Scientist: I'm looking at an unannotated protein from an actinomycete bacterium, possibly one domain of something larger. The site on it is awkward. Its helices show a greasy surface of leucines, phenylalanines and a tryptophan, but acids and arginines are scattered through and around it. A binder has to cover the grease without stranding those charges. Here are the sequences.

Target: MEACGLINNSDARVLKEAWVLSSSIRSNAMLYLNKRTDVLPLDRQQLEGIARLSGYPRGGASSLEQDYLAATRRGRAVFEKLFFD
Starting binder, 70 residues: MSKEKLKKILIKAKGMTEEEAEEYLEQIRKYIDDETLLEIFLAVFGSPDANGNPYDKERYELAEELKEEQ

The two are predicted to dock like this:
């Protein structure tokens, strides 16, 4: 059993950040689109609307997309280390 | 049950016994609770990439299976 060193505070922070950001954006996407979705829309107007609901400044759709993908990529890597390595 | 679903993942992926999976999760639980950890798995592996393709097909299917067990 490799319990010591299995996970550290940095790993937990990465996972929590991924969860908080992805949960918030999905909630705002469902509010904006008035439907359930697991995927950020490709439509620019929809993505901009979701970005504004999520607290990004005007024109923040690309920033929202980048933040979302980066956070989920980091969270995936930690989860892979813990569960699939 | 979030714990039971996480144990299923560990048993399938790492070949642990149920007891080993329980002890493994006990250590992780010191840092992040089971429900949050499961939600991350479902969000990260149960969602497709920008092209509509799963990042890992086996893990995507597992995530979909676990969502159905609600």
């Amino acid at each position: 059993m490799e319990a010591c060193g299995l996970i550290n505070n940095s790993d937990a922070r990465v996972l929590k950040e991924a969860w908080v950001l992805s949960s918030s954006i999905r909630s705002n996407a469902m509010l904006y689109l008035n439907k359930r979705t697991d995927v950020l829309p490709l439509d620019r107007q929809q993505l901009e609307g979701i970005a504004r609901l999520s607290g990004y400044p005007r024109g923040g759709a690309s920033s929202l997309e980048q933040d979302y993908l980066a956070a989920t990529r980091r969270g995936r890597a930690v989860f892979e280390k813990l569960f699939f390595d | 049950m979030s714990k039971e679903k996480l144990k299923k993942i560990l048993i399938k992926a790492k070949g642990m016994t149920e007891e080993e999976a329980e002890e493994y999760l006990e250590q992780i639980r010191k840092y992040i609770d089971d429900e949050t950890l499961l939600e991350i798995f479902l969000a990260v592996f149960g969602s497709p990439d920008a092209n509509g393709n799963p990042y890992d097909k086996e893990r995507y299917e597992l995530a979909e299976e676990l969502k159905e067990e609600q």

Colleague: Keep in mind that every pose here is modelled and every ranking is computed from such models; nobody has measured binding. In the starting model, the binder's helices 1 and 2 lie along the target's F83, F84, L6 and I7. Helix 3 covers the target's W19, L15 and F79, and the loop after it reaches V39. R59 on helix 4 pairs with the target's E80. That design is our first reference.

Scientist: Start with that last contact. Does R59Y leave binding intact?

Colleague: No, it is predicted to impair binding, so the reference stays. R59 forms a salt bridge with the target's E80 and also packs against F84. Y59 keeps the F84 contact, but a neutral side chain cannot pair with the acid, which probably accounts for some of the loss. The binder's K67 does pick up a salt bridge with the target's D38, though that evidently doesn't compensate.

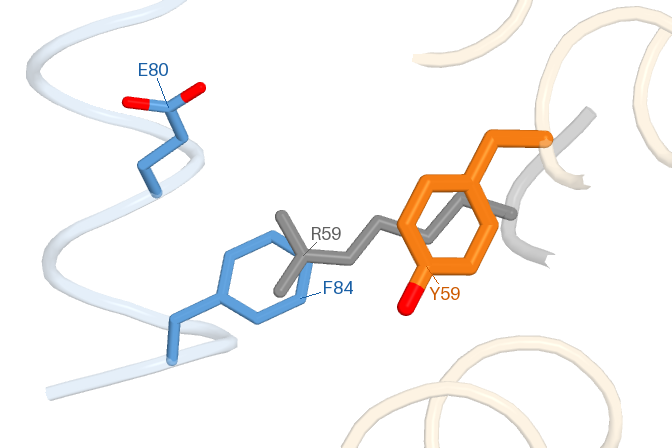
Close-up of R59Y with the target's E80 and F84: old side chain gray, new one orange, target residues blue. In every panel, a dashed line is a polar contact in that particular model; the text follows the consensus of the predictions, so the two can differ.

Scientist: Now helix 2, at the edge of the interface. Would Q27K tighten or loosen the grip on the target?

Colleague: Tighten it, according to the prediction, and the K27 design becomes the reference. The local contacts don't explain why. Q27 rests on the target's A3, while K27 only just comes near I7. Other changes appear in helix 3 and the loop after it: V44 now touches the target's T72, and the S47 side chain hydrogen-bonds to the backbone of D38. Whether the lysine causes those shifts is unclear.

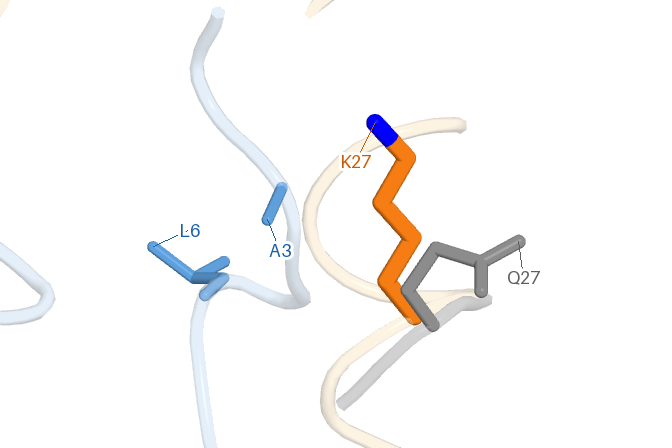
Close-up of Q27K with the target's A3 and L6.

Scientist: T36 sits on helix 3, against the target's tryptophan. Would the T36I variant bind the target less well than the reference?

Colleague: No, about as well, by the prediction, so the reference is unchanged. Both T36 and I36 pack against the target's W19. Isoleucine is greasier, but it gains no new partner here, which may be why little changes. Elsewhere, L25 gains a contact with the target's F83 as I28 loses one.

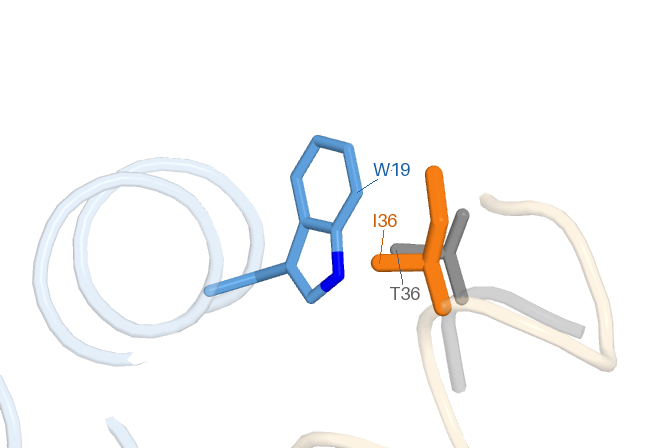
Close-up of T36I with the target's W19.

Scientist: I am working through these replacements one at a time and would appreciate your view on helix 1: does L6V make the binder stick better to the target?

Colleague: No, it is predicted to make binding much worse, and the reference stays. The binder's L6 packs against the target's F83. With V6, the modelling no longer settles on a trustworthy docked arrangement, so there are no new contacts to read. Valine is the same kind of side chain but smaller, so it may fill too little of the space beside that phenylalanine.

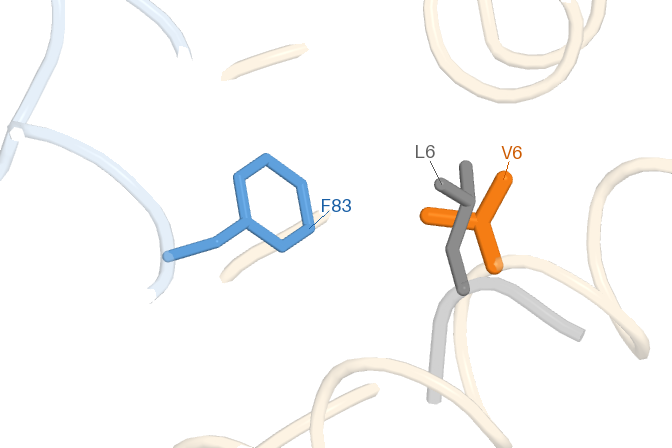
Close-up of L6V with the target's F83.

Scientist: L10 is one turn along the same helix. If smaller is a concern at 6, what about larger at 10? Does L10F leave binding intact?

Colleague: No, the prediction is a severe loss, and the reference holds. L10 also packs against the target's F83. With F10, the model again offers no dependable pose, so how the interface fails can't be seen. The likeliest reason is size: an aromatic ring is bulkier than leucine and may not fit there.

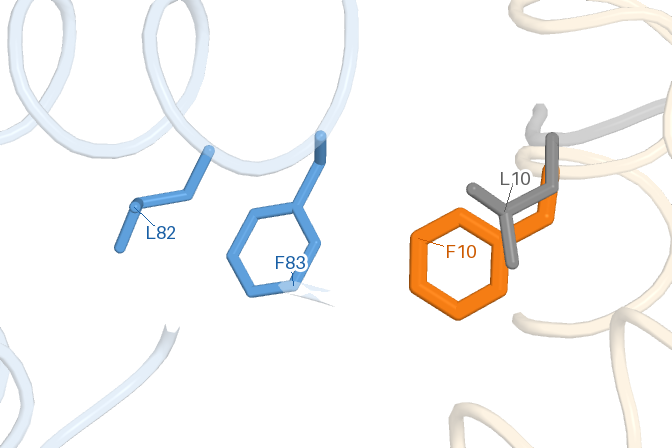
Close-up of L10F with the target's L82 and F83.

Scientist: On to the middle of helix 3. Would L37D tighten or loosen the grip on the target?

Colleague: Loosen it drastically, by the prediction, so we keep the reference. L37 packs between the target's F79 and F83, two aromatic residues. D37 puts a negative charge where a greasy side chain had been, and neither neighbor offers a charge to pair with it. That is probably why the model finds no convincing way to dock this variant.

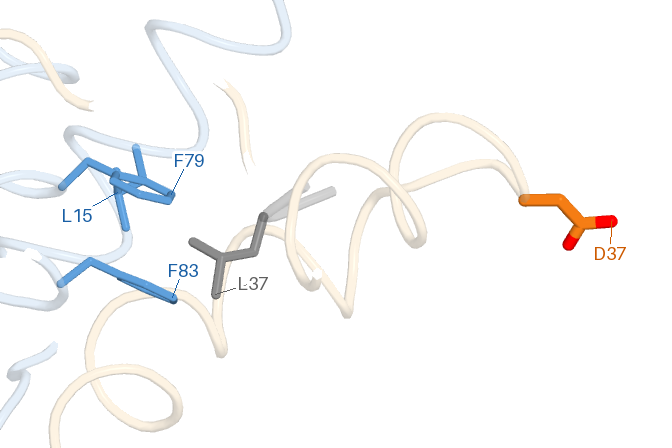
Close-up of L37D, with the variant laid onto the earlier design's pose, and the target's L15, F79 and F83.

Scientist: Y31, near the end of helix 2, touches a different stretch of the target. Would the Y31N variant bind less well than the reference?

Colleague: Yes, far less well, as predicted, and the reference stays. Y31 packs over the target's I7, N8 and N9, and its own backbone hydrogen-bonds to K16. Asparagine is polar but small and has no ring, so it probably can't cover those three residues. The backbone bond doesn't depend on having a tyrosine in principle, but with N31 there is no reliable pose in which to look for it.

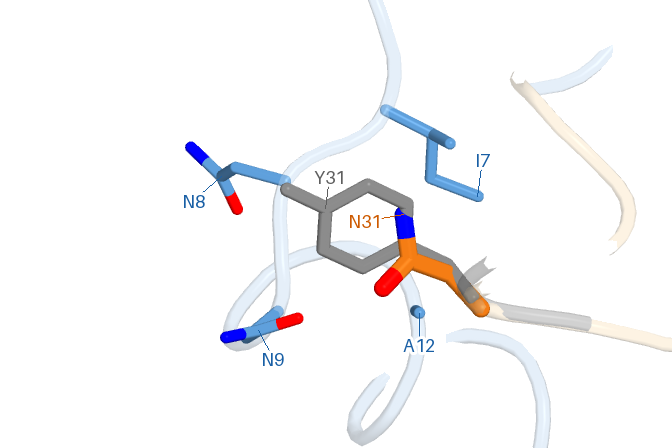
Close-up of Y31N with the target's I7, N8, N9 and A12.

Scientist: Back to 27, where the reference now has lysine. Does K27V make the binder stick better to the target?

Colleague: No, it is predicted to make binding worse, so the lysine stays. This is a useful warning about counting contacts. K27 hardly meets the target, whereas V27 packs against its A3 and L6, yet the variant ranks lower. Both neutral residues tried here, glutamine and valine, come out below lysine. The positive charge may matter, but no contact shows how.

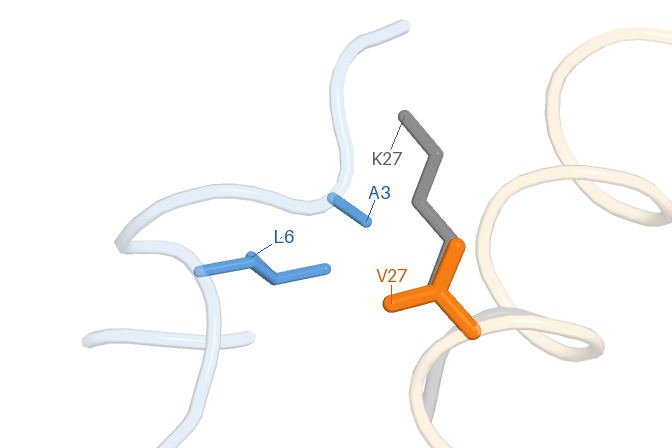
Close-up of K27V with the target's A3 and L6.

Scientist: A50 lies in the loop after helix 3 and does little beyond approaching the target's L42. Does A50R leave binding intact?

Colleague: Yes, and it improves it, by the prediction. The reference now carries both K27 and R50. R50 forms a salt bridge with the target's E65 and packs along L69. The likely gain is the pairing of opposite charges, which alanine cannot offer. Y31 also picks up a contact with the target's A12.

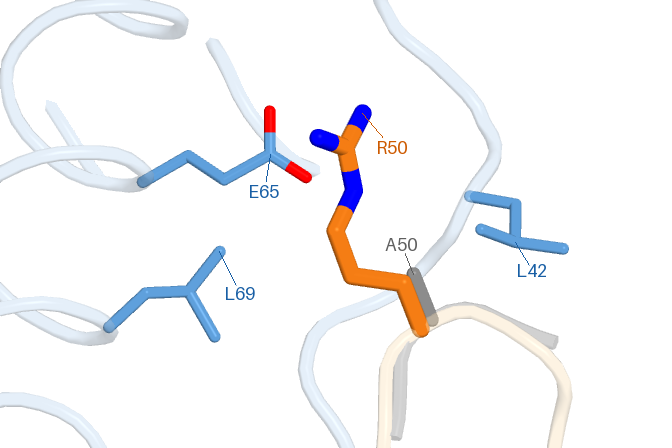
Close-up of A50R with the target's L42, E65 and L69.

Scientist: S47 is in that loop too, with its side chain hydrogen-bonded to the backbone of the target's D38. Would S47D tighten or loosen the grip?

Colleague: Loosen it badly, the prediction says, and the reference stays. D47 loses the hydrogen bond and packs on the target's V39 instead. It also brings a negative charge close to D38, itself an acid, so repulsion is a reasonable suspicion. R50 gains hydrogen bonds to the backbone of the target's L40 and P41, but gives up L69, and P48 loses V39.

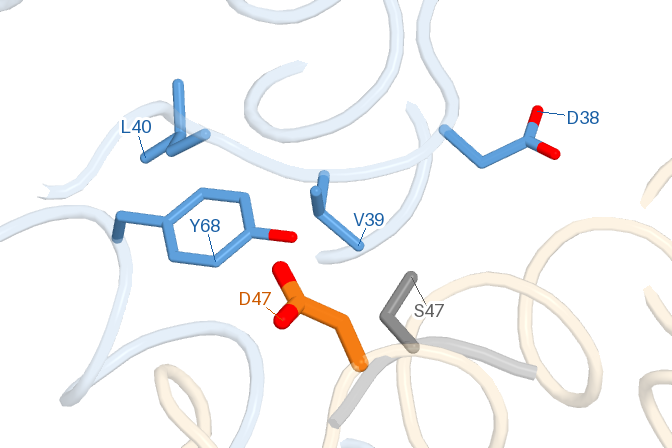
Close-up of S47D with the target's D38, V39, L40 and Y68.

Scientist: V44 on helix 3 touches the target's T72 and R76, and its backbone hydrogen-bonds to R76. Would the V44I variant bind less well than the reference?

Colleague: Yes, less well, by the prediction, so valine remains. I44 keeps R76 and gains G75, but loses T72 and the backbone hydrogen bond. Away from the site, Y31 loses A12 and R50 loses L69. A little extra greasy bulk apparently doesn't repay those losses.

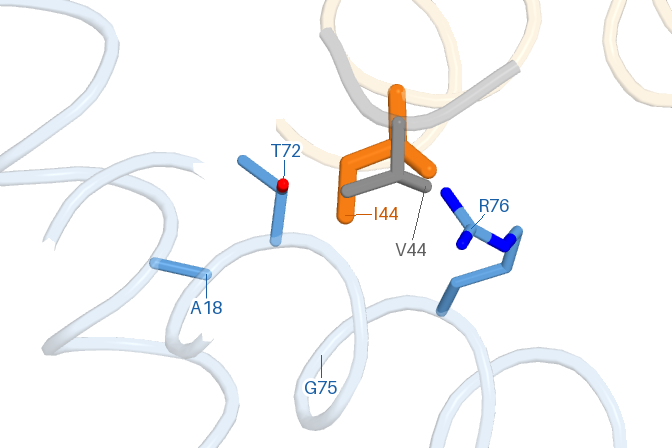
Close-up of V44I with the target's A18, T72, G75 and R76.

Scientist: Return to position 10, where phenylalanine fared so poorly. Does L10I make the binder stick better to the target?

Colleague: No, binding is predicted to stay roughly where it is, and so does the reference. I10 packs against the target's F83 just as L10 does. Leucine and isoleucine are equally large and equally greasy, which fits the idea that position 10 is limited by size.

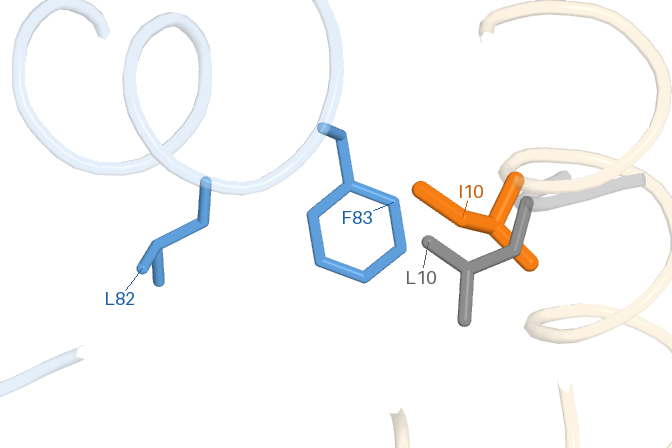
Close-up of L10I with the target's L82 and F83.

Scientist: I40 on helix 3 packs against the target's L15 and W19. Does I40F leave binding intact?

Colleague: Yes, essentially untouched, as far as the prediction goes, so the reference isn't replaced. F40 keeps L15 and W19 and spreads onto A18, G75, R76 and F79. Against that, E39 loses its hydrogen bond to the target's W19, V44 loses T72 and Y31 loses A12. The gains and losses may roughly cancel.

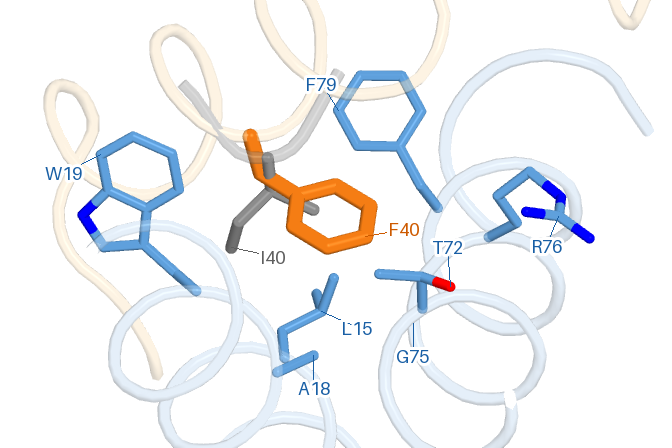
Close-up of I40F with the target's L15, A18, W19, T72, G75, R76 and F79.

Scientist: And a flexible side chain at the same place? Would I40M tighten or loosen the grip on the target?

Colleague: Loosen it sharply, by the prediction; isoleucine stays in the reference. Locally that looks odd, since M40 keeps L15 and W19 and adds K16 and F79. Elsewhere, I9 loses F84, T36 loses W19, and E39 loses its hydrogen bond to W19. That last loss also occurs with F40, which holds level, so it can't explain the drop alone. The contacts leave the size of this fall unexplained.

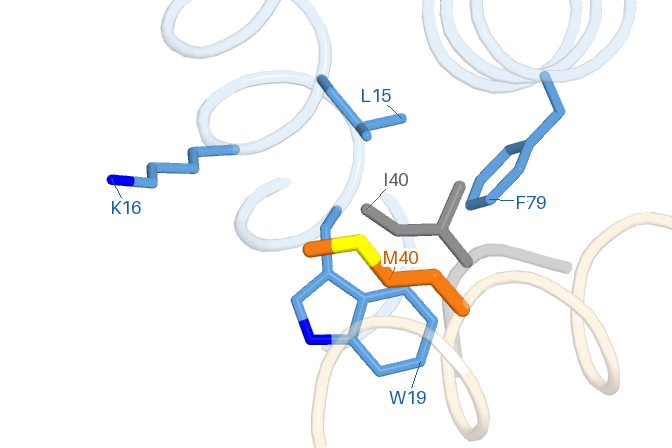
Close-up of I40M with the target's L15, K16, W19 and F79.

Scientist: Position 44 again, this time with an aromatic residue that has a hydroxyl. Would the V44Y variant bind the target less well than the reference?

Colleague: No, it is predicted to bind better, and Y44 joins K27 and R50 in the reference. Its side chain hydrogen-bonds to the target's S22 and to the backbone of A18 and W19. It packs on W19, S22 and G75 while keeping T72 and R76. The backbone bond to R76 disappears, as it does with I44, so that bond seems dispensable. Tyrosine probably succeeds by joining a broad ring to a polar group, where isoleucine adds only bulk.

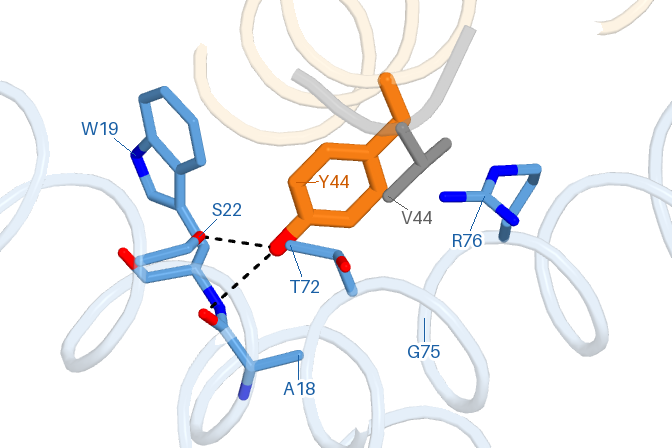
Close-up of V44Y with the target's A18, W19, S22, T72, G75 and R76.

Scientist: I28 on helix 2 packs against the target's L6 and I7. Does I28K make the binder stick better?

Colleague: No, it is predicted to make binding far worse, and the reference stands. K28 still touches L6 and I7, and its side chain even hydrogen-bonds to the backbone of the target's G5. But a charged group now sits among greasy neighbors, a likely cost. On helix 3, T36 loses W19, L37 loses F79, and E39 loses its hydrogen bond to W19.

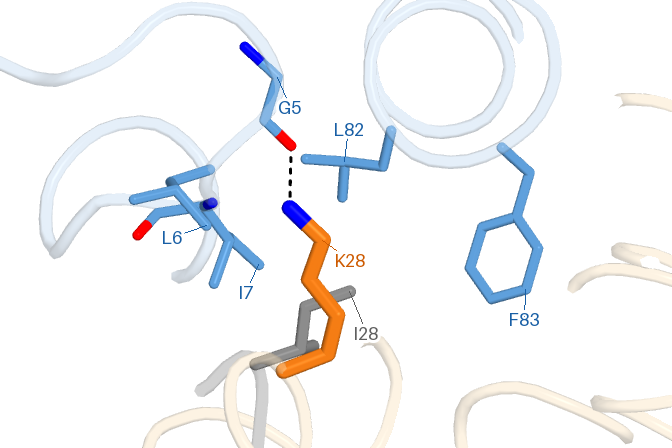
Close-up of I28K with the target's G5, L6, I7, L82 and F83.

Scientist: So where does that leave the design?

Colleague: The overall best carries Q27K, A50R and V44Y, and is predicted to bind far better than the starting binder.

Final binder: MSKEKLKKILIKAKGMTEEEAEEYLEKIRKYIDDETLLEIFLAYFGSPDRNGNPYDKERYELAEELKEEQ

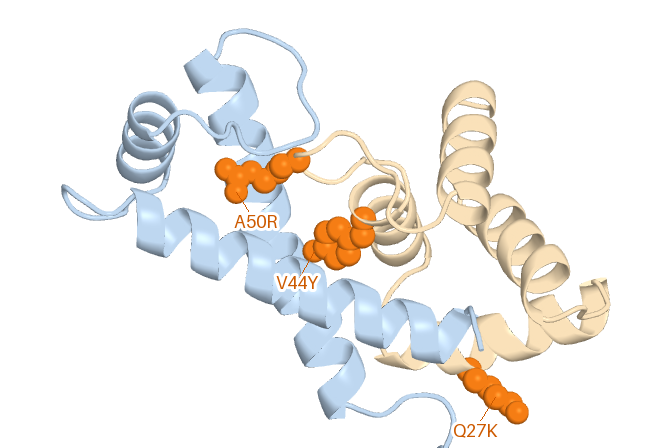
The whole final complex, target pale blue and binder pale orange, with the side chains that differ from the start as orange spheres.

Scientist: What does this target want from a binder, then?

Colleague: First, a well-fitted greasy core. Against the target's F83, the predictions favor leucine at 6 over the smaller valine, and leucine or isoleucine at 10 over phenylalanine. At 37 and 28 they favor greasy side chains, and the charged replacements tried there fare very badly. Position 40 takes isoleucine or phenylalanine but not methionine, for reasons the contacts don't settle. Position 36, facing W19, accepts threonine or isoleucine.

Second, polar groups where they have partners. The predictions favor tyrosine at 31 over the target's I7, N8 and N9, and tyrosine at 44, where it can both pack and hydrogen-bond around W19 and S22. They favor arginine at 50 to meet the target's E65, and at 59 to meet E80. At 47, serine suits the surroundings of D38, and an acid there is best avoided. Lysine is preferred at 27, though why remains open.

Finally, don't judge a replacement by how many contacts it adds: V27 and M40 both gain some, and both are predicted to bind less well.